# Designing a nanobody against a 2'-5' RNA ligase

The target is a 2'-5' RNA ligase from Methanomicrobiales, possibly one domain of a larger protein. The site is a helical surface with acidic, nonpolar and basic side chains, bordered by loops.

Target sequence: MTDGIAIDIALIPPDAVLEAAILINRTMNAKSENPVIRLGKETALPHISLAMGAVSEKDLPALGTILDDIAADALPLDIFPDEIVTVATGTGDRVSGLNIERTNRLLELHTTIMRAAEPFFLPRATAEMVAREPGGAVTPFTCDYCTGYPEKAAYERFSPHITLGYGEAGTGTDRSLFPCMIRCTTLAVCHLGNNCTCERILSRHTAPGSLRRP

Starting nanobody: QVQLQESGGGLVQAGGSLRLSCTTSGLTSRILIVSWFRQAPGEEREFVGAIARRRGFTDYADSVKGRFTISRDNAKNTFYLQMNSLKTEDTAVYYCAADGEDPRGDPRGSDYWGQGTQVTVSS

A model of the two together, with the target as the first chain:
């Protein structure tokens, strides 16, 4: 019995950005030779990854408490979409994403989360730790990317983005669906899915609001 | 459970215009995306375009961009495909389809489908 779980600690963008990403993903999937990601609002959510790794399930409450403190200090956070880019994977598949400007505030948040979360990381993410349907496949890429995230994608290599899907996104018209500034209010721990999707939110962490309570 | 019904198909001369309607019913508040697809005899189903239900964002296949426009009337739970500058190659059965909040299955497909309406463009 494994008690490990692969997670992605991510910003979940506001509803308008989710809907834009989902529309683009549906259009891309209709045209793609190998559409493997189907974005939604309840599963496989559009997101900006800030940290990724495998942890023990019993450590999730402690990590959540730390993330509550981080969120109280850092959110809301403004992020700034750049361009939509398409890159080739090692298998020759094309993946499109909305790049996010690597501001000092976003880098500081990423770094703070990584330093807090990394002590919880298990040495490897295995397929059993990834969210999936029973009997479903988990790509070696997913496990390798999650395991290697601290060395290959964090800190100096941090490159924030929203993955839109497999295939080529349109250029000017798709970009115009996104605002020039996105105000993020939600940090989430997500169960990592195949192809590094945010398959399901496990916990949400927001700043205490400035709301006047009744 | 979402139901969709297309209407407005028919015969039109090349260069002409036609507007299709897609009336939705059932759990319509859970619809995220409405898409139009078409299928000509002997061909695979082809994506035409899509609209986000709540915010009205649209996107289109290259073959129809600039000629077709998708719009909505949320008060009537109805979505429209305005087709202008029609060509004989646009002849097909046109389907509207919808995706909900947790779409599953074939990424090229949709969760709910209408029955289709025939559009025939004569030269």
């Amino acid at each position: 019995m494994t008690d490990g779980i692969a997670i992605d600690i991510a910003l979940i963008p506001p509803d308008a950005v989710l809907e834009a990403a989902i529309l683009i993903n549906r259009t891309m999937n209709a045209k793609s030779e190998n559409p493997v990601i189907r974005l939604g609002k309840e599963t496989a959510l559009p997101h900006i990854s800030l940290a990724m790794g495998a942890v023990s399930e019993k450590d999730l409450p402690a990590l959540g408490t730390i993330l509550d403190d981080i969120a109280a200090d850092a959110l809301p956070l403004d992020i700034f979409p750049d361009e939509i880019v398409t890159v080739a994977t090692g298998t020759g598949d094309r993946v499109s994403g909305l790049n996010i400007e690597r501001t000092n505030r976003l880098l500081e948040l990423h770094t703070t989360i990584m330093r807090a979360a990394e002590p919880f990381f298990l040495p490897r993410a295995t397929a059993e730790m990834v969210a999936r349907e029973p009997g479903g496949a988990v790509t070696p890429f997913t496990c390798d990317y999650c395991t290697g995230y601290p060395e290959k994608a964090a800190y100096e290599r941090f490159s924030p983005h929203i993955t839109l899907g497999y295939g080529e996104a349109g250029t000017g018209t798709d970009r115009s669906l996104f605002p020039c500034m996105i105000r993020c209010t939600t940090l989430a721990v997500c169960h990592l899915g195949n192809n590094c999707t945010c398959e399901r939110i496990l916990s949400r962490h927001t700043a205490p609001g400035s709301l006047r309570r009744p | 459970q979402v139901q969709l019904q297309e209407s407005g198909g028919g015969l039109v001369q090349a260069g002409g215009s036609l507007r299709l309607s897609c009336t939705t019913s059932g759990l319509t508040s859970r619809i995220l995306i409405v898409s139009w697809f078409r299928q000509a005899p002997g061909e695979e189903r082809e994506f035409v375009g899509a609209i986000a239900r709540r915010r009205g964002f649209t996107d289109y296949a290259d073959s129809v961009k600039g000629r077709f426009t998708i719009s909505r009337d949320n008060a009537k739970n109805t979505f429209y495909l305005q087709m202008n500058s029609l060509k004989t190659e646009d002849t097909a059965v046109y389907y509207c389809a919808a995706d909900g909040e947790d779409p599953r299955g074939d990424p090229r497909g949709s969760d709910y489908w209408g029955q289709g309406t025939q559009v025939t463009v004569s030269s």

Residues are numbered sequentially along each chain, without an antibody numbering scheme. All structures and binding outcomes here are computed, and none is measured. Each design is made from, and compared with, the best so far, called the incumbent.

## 1. D59Y and P103Q

Together, D59Y in CDR2 and P103Q in CDR3 are predicted to impair binding. The tyrosine keeps the aspartate's packing on target T27, removes a like-charge pairing with target D174 and hydrogen-bonds to target K31 and the G170 backbone. The glutamine adds hydrogen bonds to target R38, where proline only packed. These apparent gains do not explain the result, and neither replacement is kept.

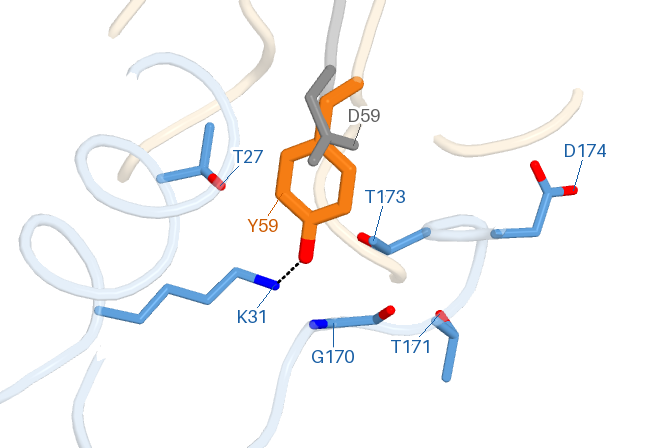
D59Y near target T27, K31, G170 and D174, with the old side chain gray, the new one orange and target residues blue. Each close-up shows one of several predicted models, with close polar atoms joined by dashes; the text follows the consensus of the predictions, so the two can differ.

## 2. R55N and D106E

Combining R55N in CDR2 with D106E in CDR3 greatly reduces predicted binding. Binder R55 lies against target A16 and E19, which the shorter asparagine hardly reaches, and E106 loses the aspartate's faint contact with target R38. The pose shifts, and CDR3 comes away from target P35. Lost packing may contribute, but the two effects cannot be separated. The incumbent stays.

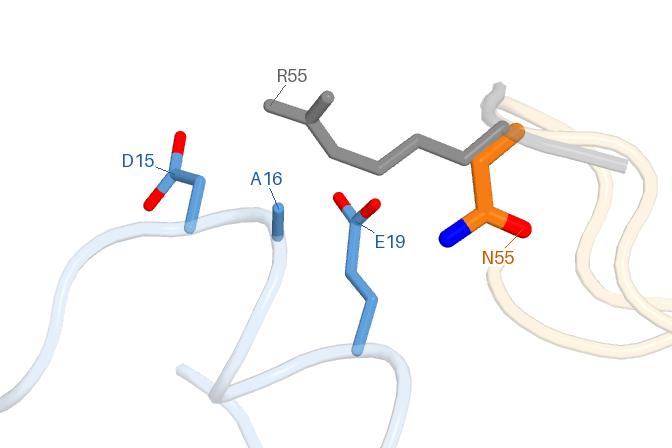
R55N beside target D15, A16 and E19.

## 3. I51W and P107Q

The pair I51W in CDR2 and P107Q in CDR3 is predicted to be severely damaging. In the incumbent, I51 grazes target L23 and P107 rests on target N29 and P35. The variant has no reliable pose. Tryptophan may be too bulky, or the loop may miss proline's rigidity; both replacements are dropped.

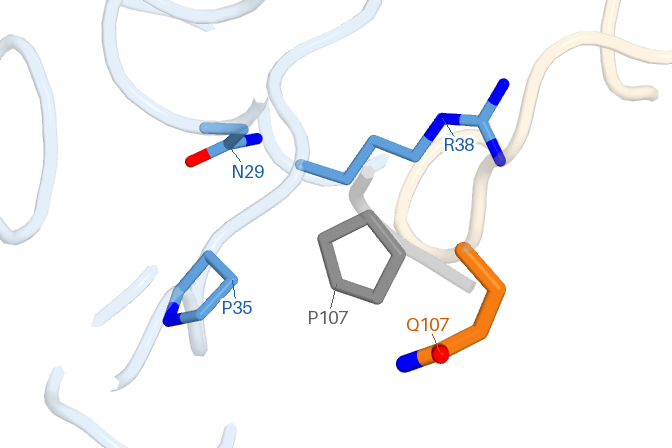
P107Q laid onto the incumbent's pose, near target N29, P35 and R38.

## 4. S110E

With S110E in CDR3, the nanobody is expected to be a much weaker binder. The serine brushes target R38, yet the glutamate forms no lasting contact despite its complementary charge. The contacts do not account for so large a loss, and serine is retained.

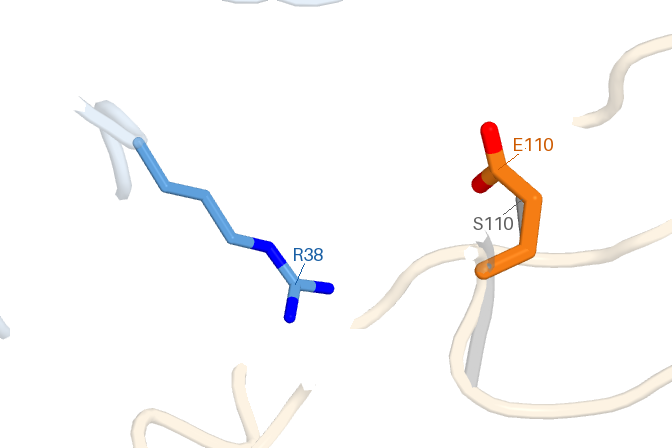
S110E and target R38.

## 5. G105L and P107T

Two CDR3 replacements, G105L and P107T, are predicted to improve binding. The glycine's light touch on target R38 and the proline's packing on target N29 and P35 both disappear, and neither new residue holds a steady contact. Elsewhere, binder R55 gains packing on target D15 and binder E101 on target G40, while binder D59 leaves target T27. The benefit may be indirect, through loop shape, and cannot be assigned to either replacement. This design becomes the incumbent.

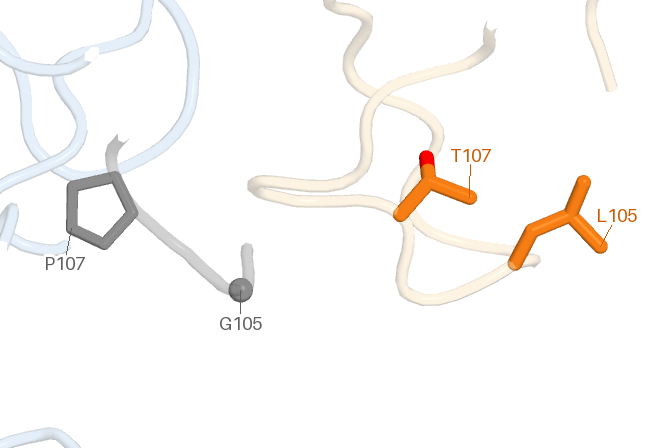
P107T and G105L, with the old binder laid onto the new pose and no target residue close enough to draw.

## 6. D111N

Replacement D111N in CDR3 is predicted to diminish binding sharply. The aspartate forms a salt bridge with target R38, whereas asparagine, similar in size but neutral, makes no stable contact. CDR2 also loses contacts with target D15 and E19. Because the shape changes so little, the negative charge appears to be what matters. D111 stays.

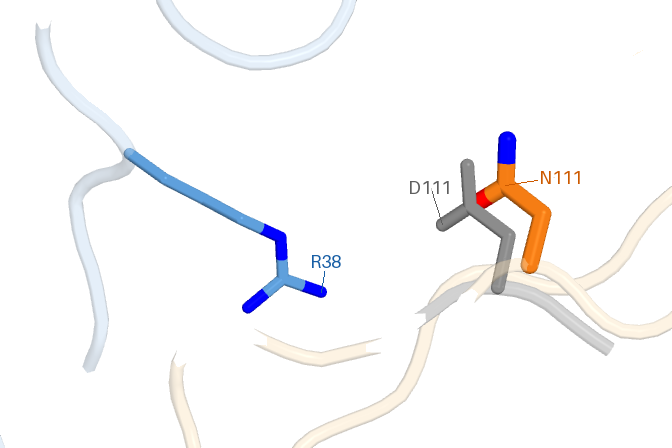
D111N and target R38.

## 7. A52G and D111T

Predicted binding is greatly reduced by A52G in CDR2 together with D111T in CDR3. The alanine lightly touches target E19 and L23, and glycine reaches only L23. Threonine merely grazes target R38, so that salt bridge is again missing. The pose moves, separating binder L32, I33 and F47 from target K41, I22 and T27, respectively. The lost charge is a plausible cause, though the glycine may contribute too. Neither is kept.

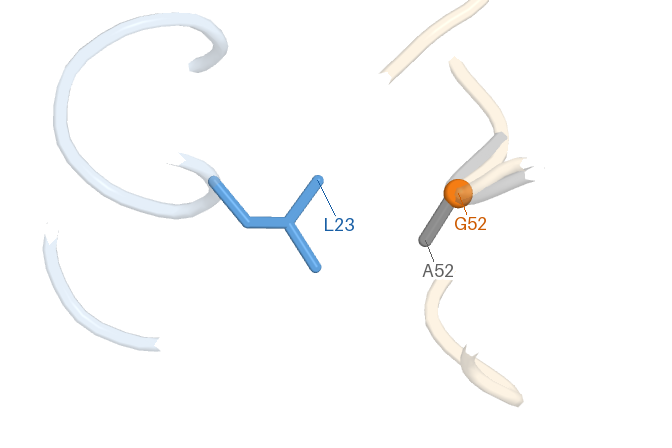
A52G near target L23, with the old binder laid onto the new pose.

## 8. D59W and E101A

A design carrying D59W in CDR2 and E101A in CDR3 is expected to be a far weaker binder. In the incumbent, D59 sits against target L23, while E101 packs on target G40 and E42 and hydrogen-bonds to the backbone of K41 and E42. Both replacements remove a nearby like charge, yet no dependable pose emerges. Tryptophan may crowd the helix, and alanine lacks the glutamate's reach and polar group. The incumbent stands.

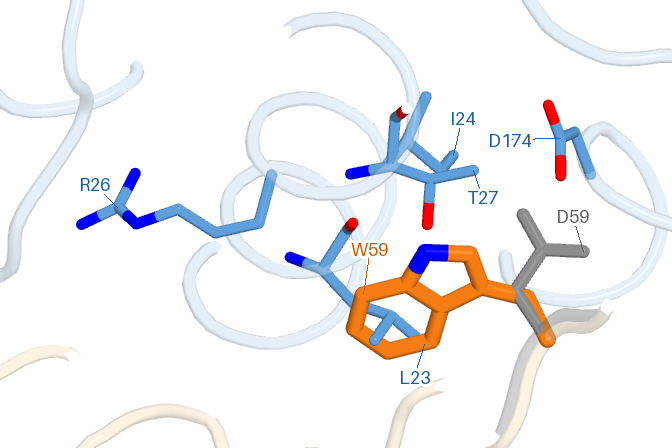
D59W laid onto the incumbent's pose, near target L23, I24, R26, T27 and D174.

## 9. L32R

In CDR1, L32R is predicted to be highly damaging. The leucine packs against target K41, and with arginine the complex cannot be placed with confidence. A likely reason is that leucine suits the lysine's hydrocarbon stem, whereas arginine brings a positive charge close to both K41 and target R26. Leucine is retained.

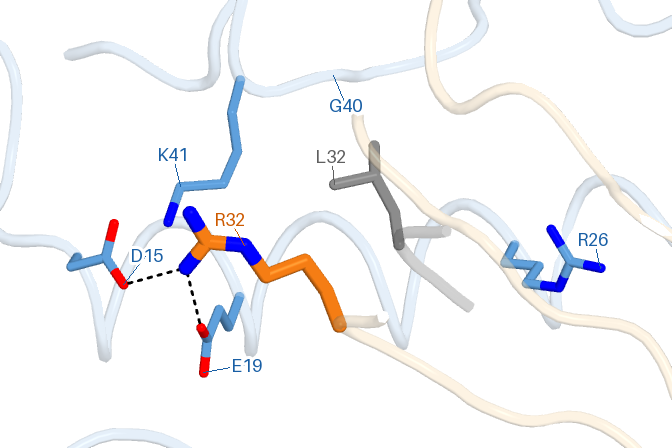
L32R among target D15, E19, R26, G40 and K41.

## 10. R55L

The CDR2 replacement R55L is predicted to boost binding. Leucine gives up the arginine's salt bridge with target D15 but preserves the packing on target A16 and E19 and the backbone hydrogen bond to E19. Neighbouring binder R54 gains packing on E19. Nonpolar coverage of the helix thus seems more useful here than charge, consistent with the poor reach of asparagine in design 2. This design is the new incumbent.

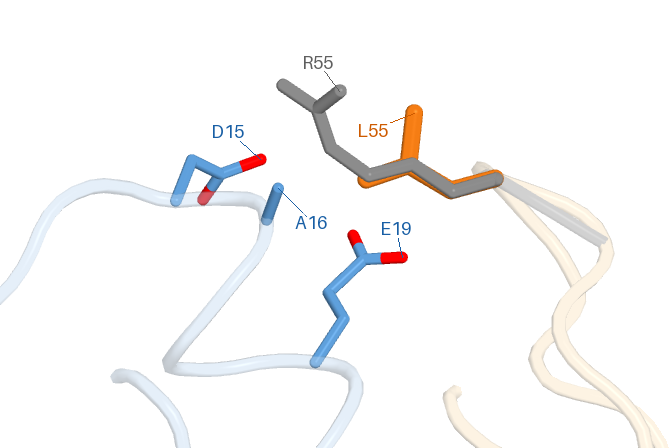
R55L beside target D15, A16 and E19.

## 11. D106N

With D106N in CDR3, predicted binding is essentially unchanged. The aspartate's backbone hydrogen bond to target R38 gives way to a glancing contact with target E133. Unlike the charge at binder position 111, this one appears dispensable. With no clear gain, the incumbent stays.

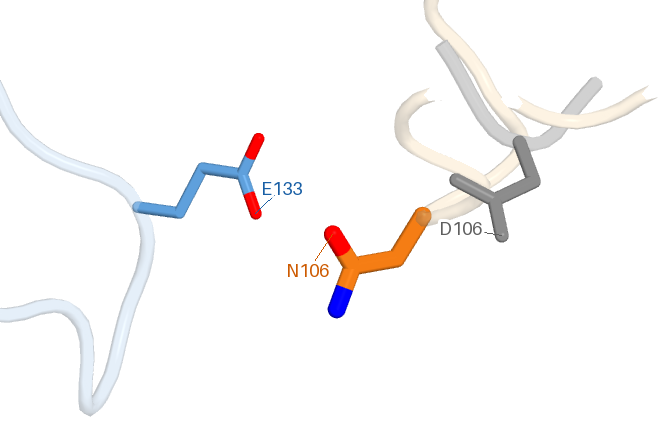
D106N near target E133, with the old binder laid onto the new pose.

## 12. F57Y

Replacement F57Y in CDR2 is predicted to impair binding. The phenylalanine covers target A16, E19, A20 and L177, and tyrosine keeps all of these except A16. Its hydroxyl gains no hydrogen bond and probably suits this largely nonpolar patch poorly. F57 is kept.

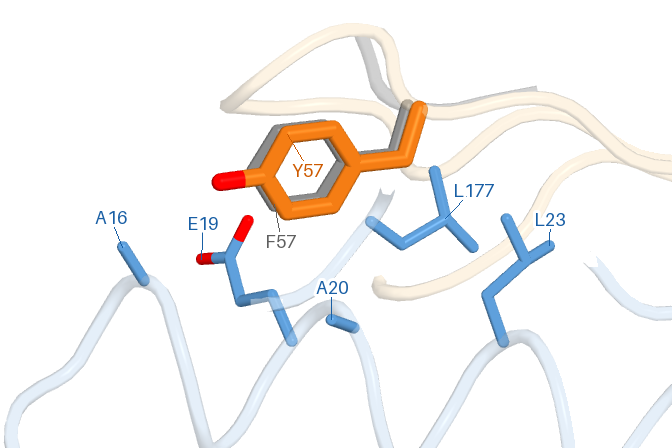
F57Y among target A16, E19, A20, L23 and L177.

## 13. D106G, T107P and S110R

In CDR3, the combination of D106G, T107P and S110R is predicted to be advantageous. Glycine loses the backbone hydrogen bond to target R38, and the restored proline only brushes R38, as threonine did. Arginine loses the serine's slight contact with the same residue. No new contact explains the gain, which may reflect the loop's conformation or charge. All three replacements pass into the incumbent, with none individually credited.

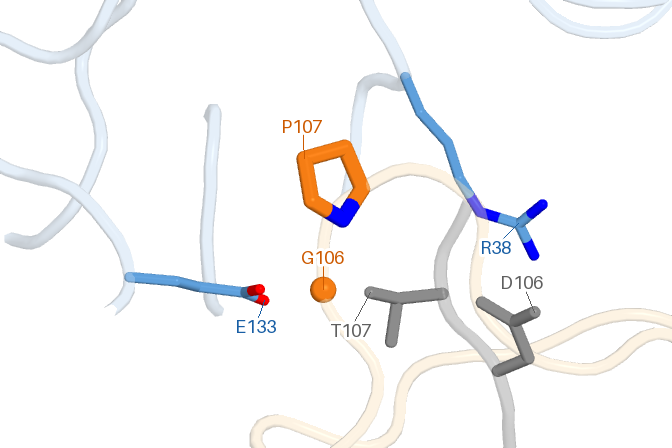
T107P and D106G near target R38 and E133, with the old binder laid onto the new pose.

## 14. D99G

Predicted binding falls steeply with D99G in CDR3. The aspartate packs against target R26 and R38 and forms salt bridges with both, and without it there is no trustworthy pose. Glycine removes the charge and may also loosen the loop, so D99 looks like a central anchor. It is retained.

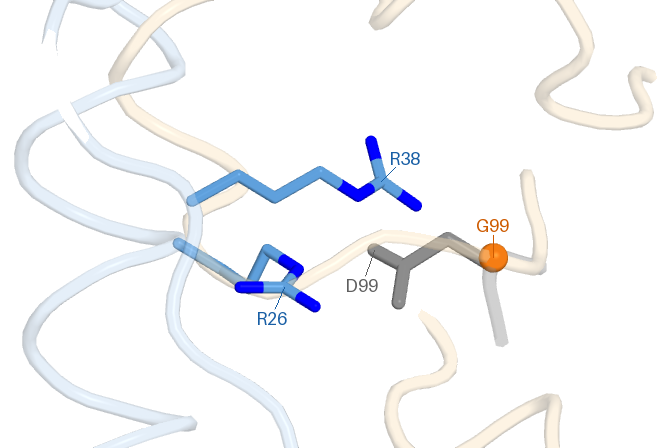
D99G laid onto the incumbent's pose, near target R26 and R38.

## 15. F57W and D99N

Pairing F57W in CDR2 with D99N in CDR3 is predicted to impair binding severely. The incumbent's F57 fits the patch around target A20 and L177, and its D99 bridges target R26 and R38. The variant again lacks a convincing pose. Neutralizing D99 could suffice, in line with design 14, so the effect of the larger ring remains unknown. Both replacements are dropped.

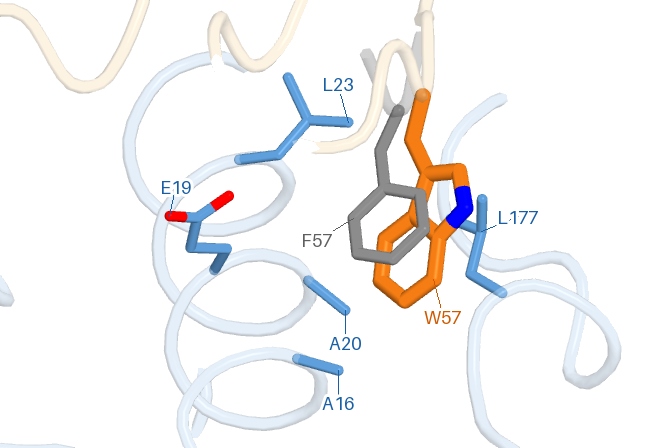
F57W among target A16, E19, A20, L23 and L177.

## 16. A52G

On its own, A52G in CDR2 is predicted to diminish binding greatly. As in design 7, glycine loses the faint contact with target E19 and still grazes L23. Binder L55 and F57 gain helix contacts, but binder I33 and F47 lose target I22 and T27. The alanine may matter chiefly by holding CDR2 in shape, and it stays.

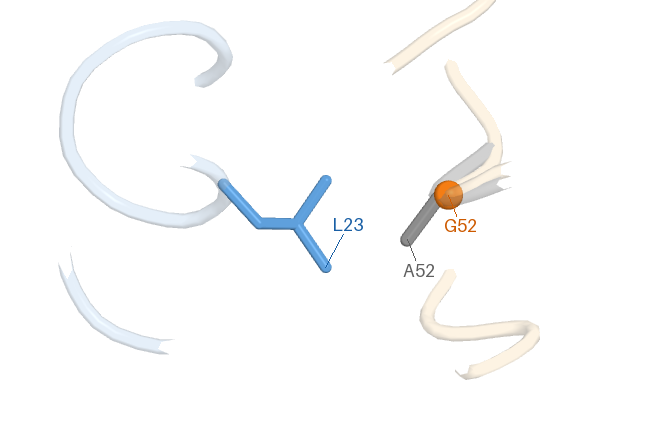
A52G beside target L23, with the old binder laid onto the new pose.

## 17. T58V

The CDR2 replacement T58V is predicted to be tolerated, with no clear change in binding. Threonine and valine are similar in shape, and both only skim target L23 and L177. Binder D62 loses its hydrogen bond to target T171, and binder D59 approaches the like-charged target D174, at little apparent cost. The incumbent remains.

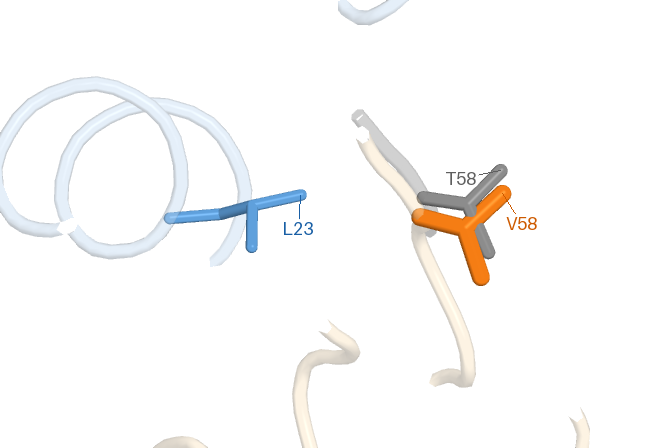
T58V near target L23.

## What the target wants from a binder

Design 13 is the best overall. It differs from the start by R55L, G105L, D106G and S110R, has a confidently modelled interface and is expected to be a much stronger binder.

Final nanobody: QVQLQESGGGLVQAGGSLRLSCTTSGLTSRILIVSWFRQAPGEEREFVGAIARRLGFTDYADSVKGRFTISRDNAKNTFYLQMNSLKTEDTAVYYCAADGEDPRLGPRGRDYWGQGTQVTVSS

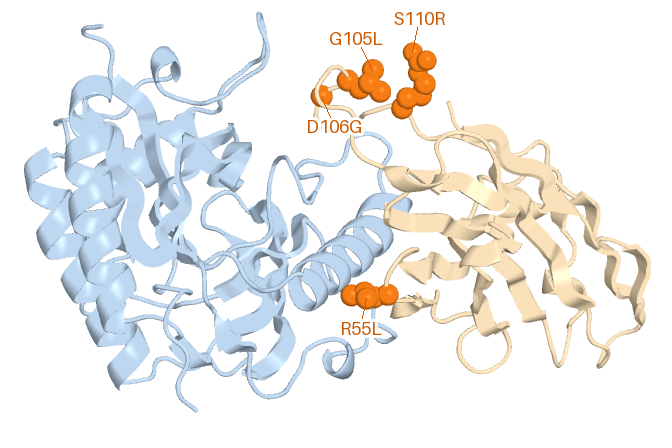
The final complex, with the target pale blue, the binder pale orange and side chains that differ from the start as orange spheres.

The predictions favor acidic side chains at binder positions 99 and 111, with D99 engaging target R26 and R38 and D111 also pairing with R38. Against the helical patch of target A16, E19, A20 and L177, they favor nonpolar packing by binder L55 and F57, supported by a small alanine at 52. Binder L32 suits the stem of target K41.

Other modelled contacts are not tested individually: binder R54 pairs with target D15 and E19, binder I33 and F47 cover the helix from target I22 to A30, and binder E101 holds the loop from target G40 to T43. Binder positions 105 to 107 appear to need little direct contact, and position 58 accepts valine.

The predictions argue against removing the acid at binder position 99 or 111, and against arginine at 32, glycine at 52, tyrosine at 57 or glutamate at 110.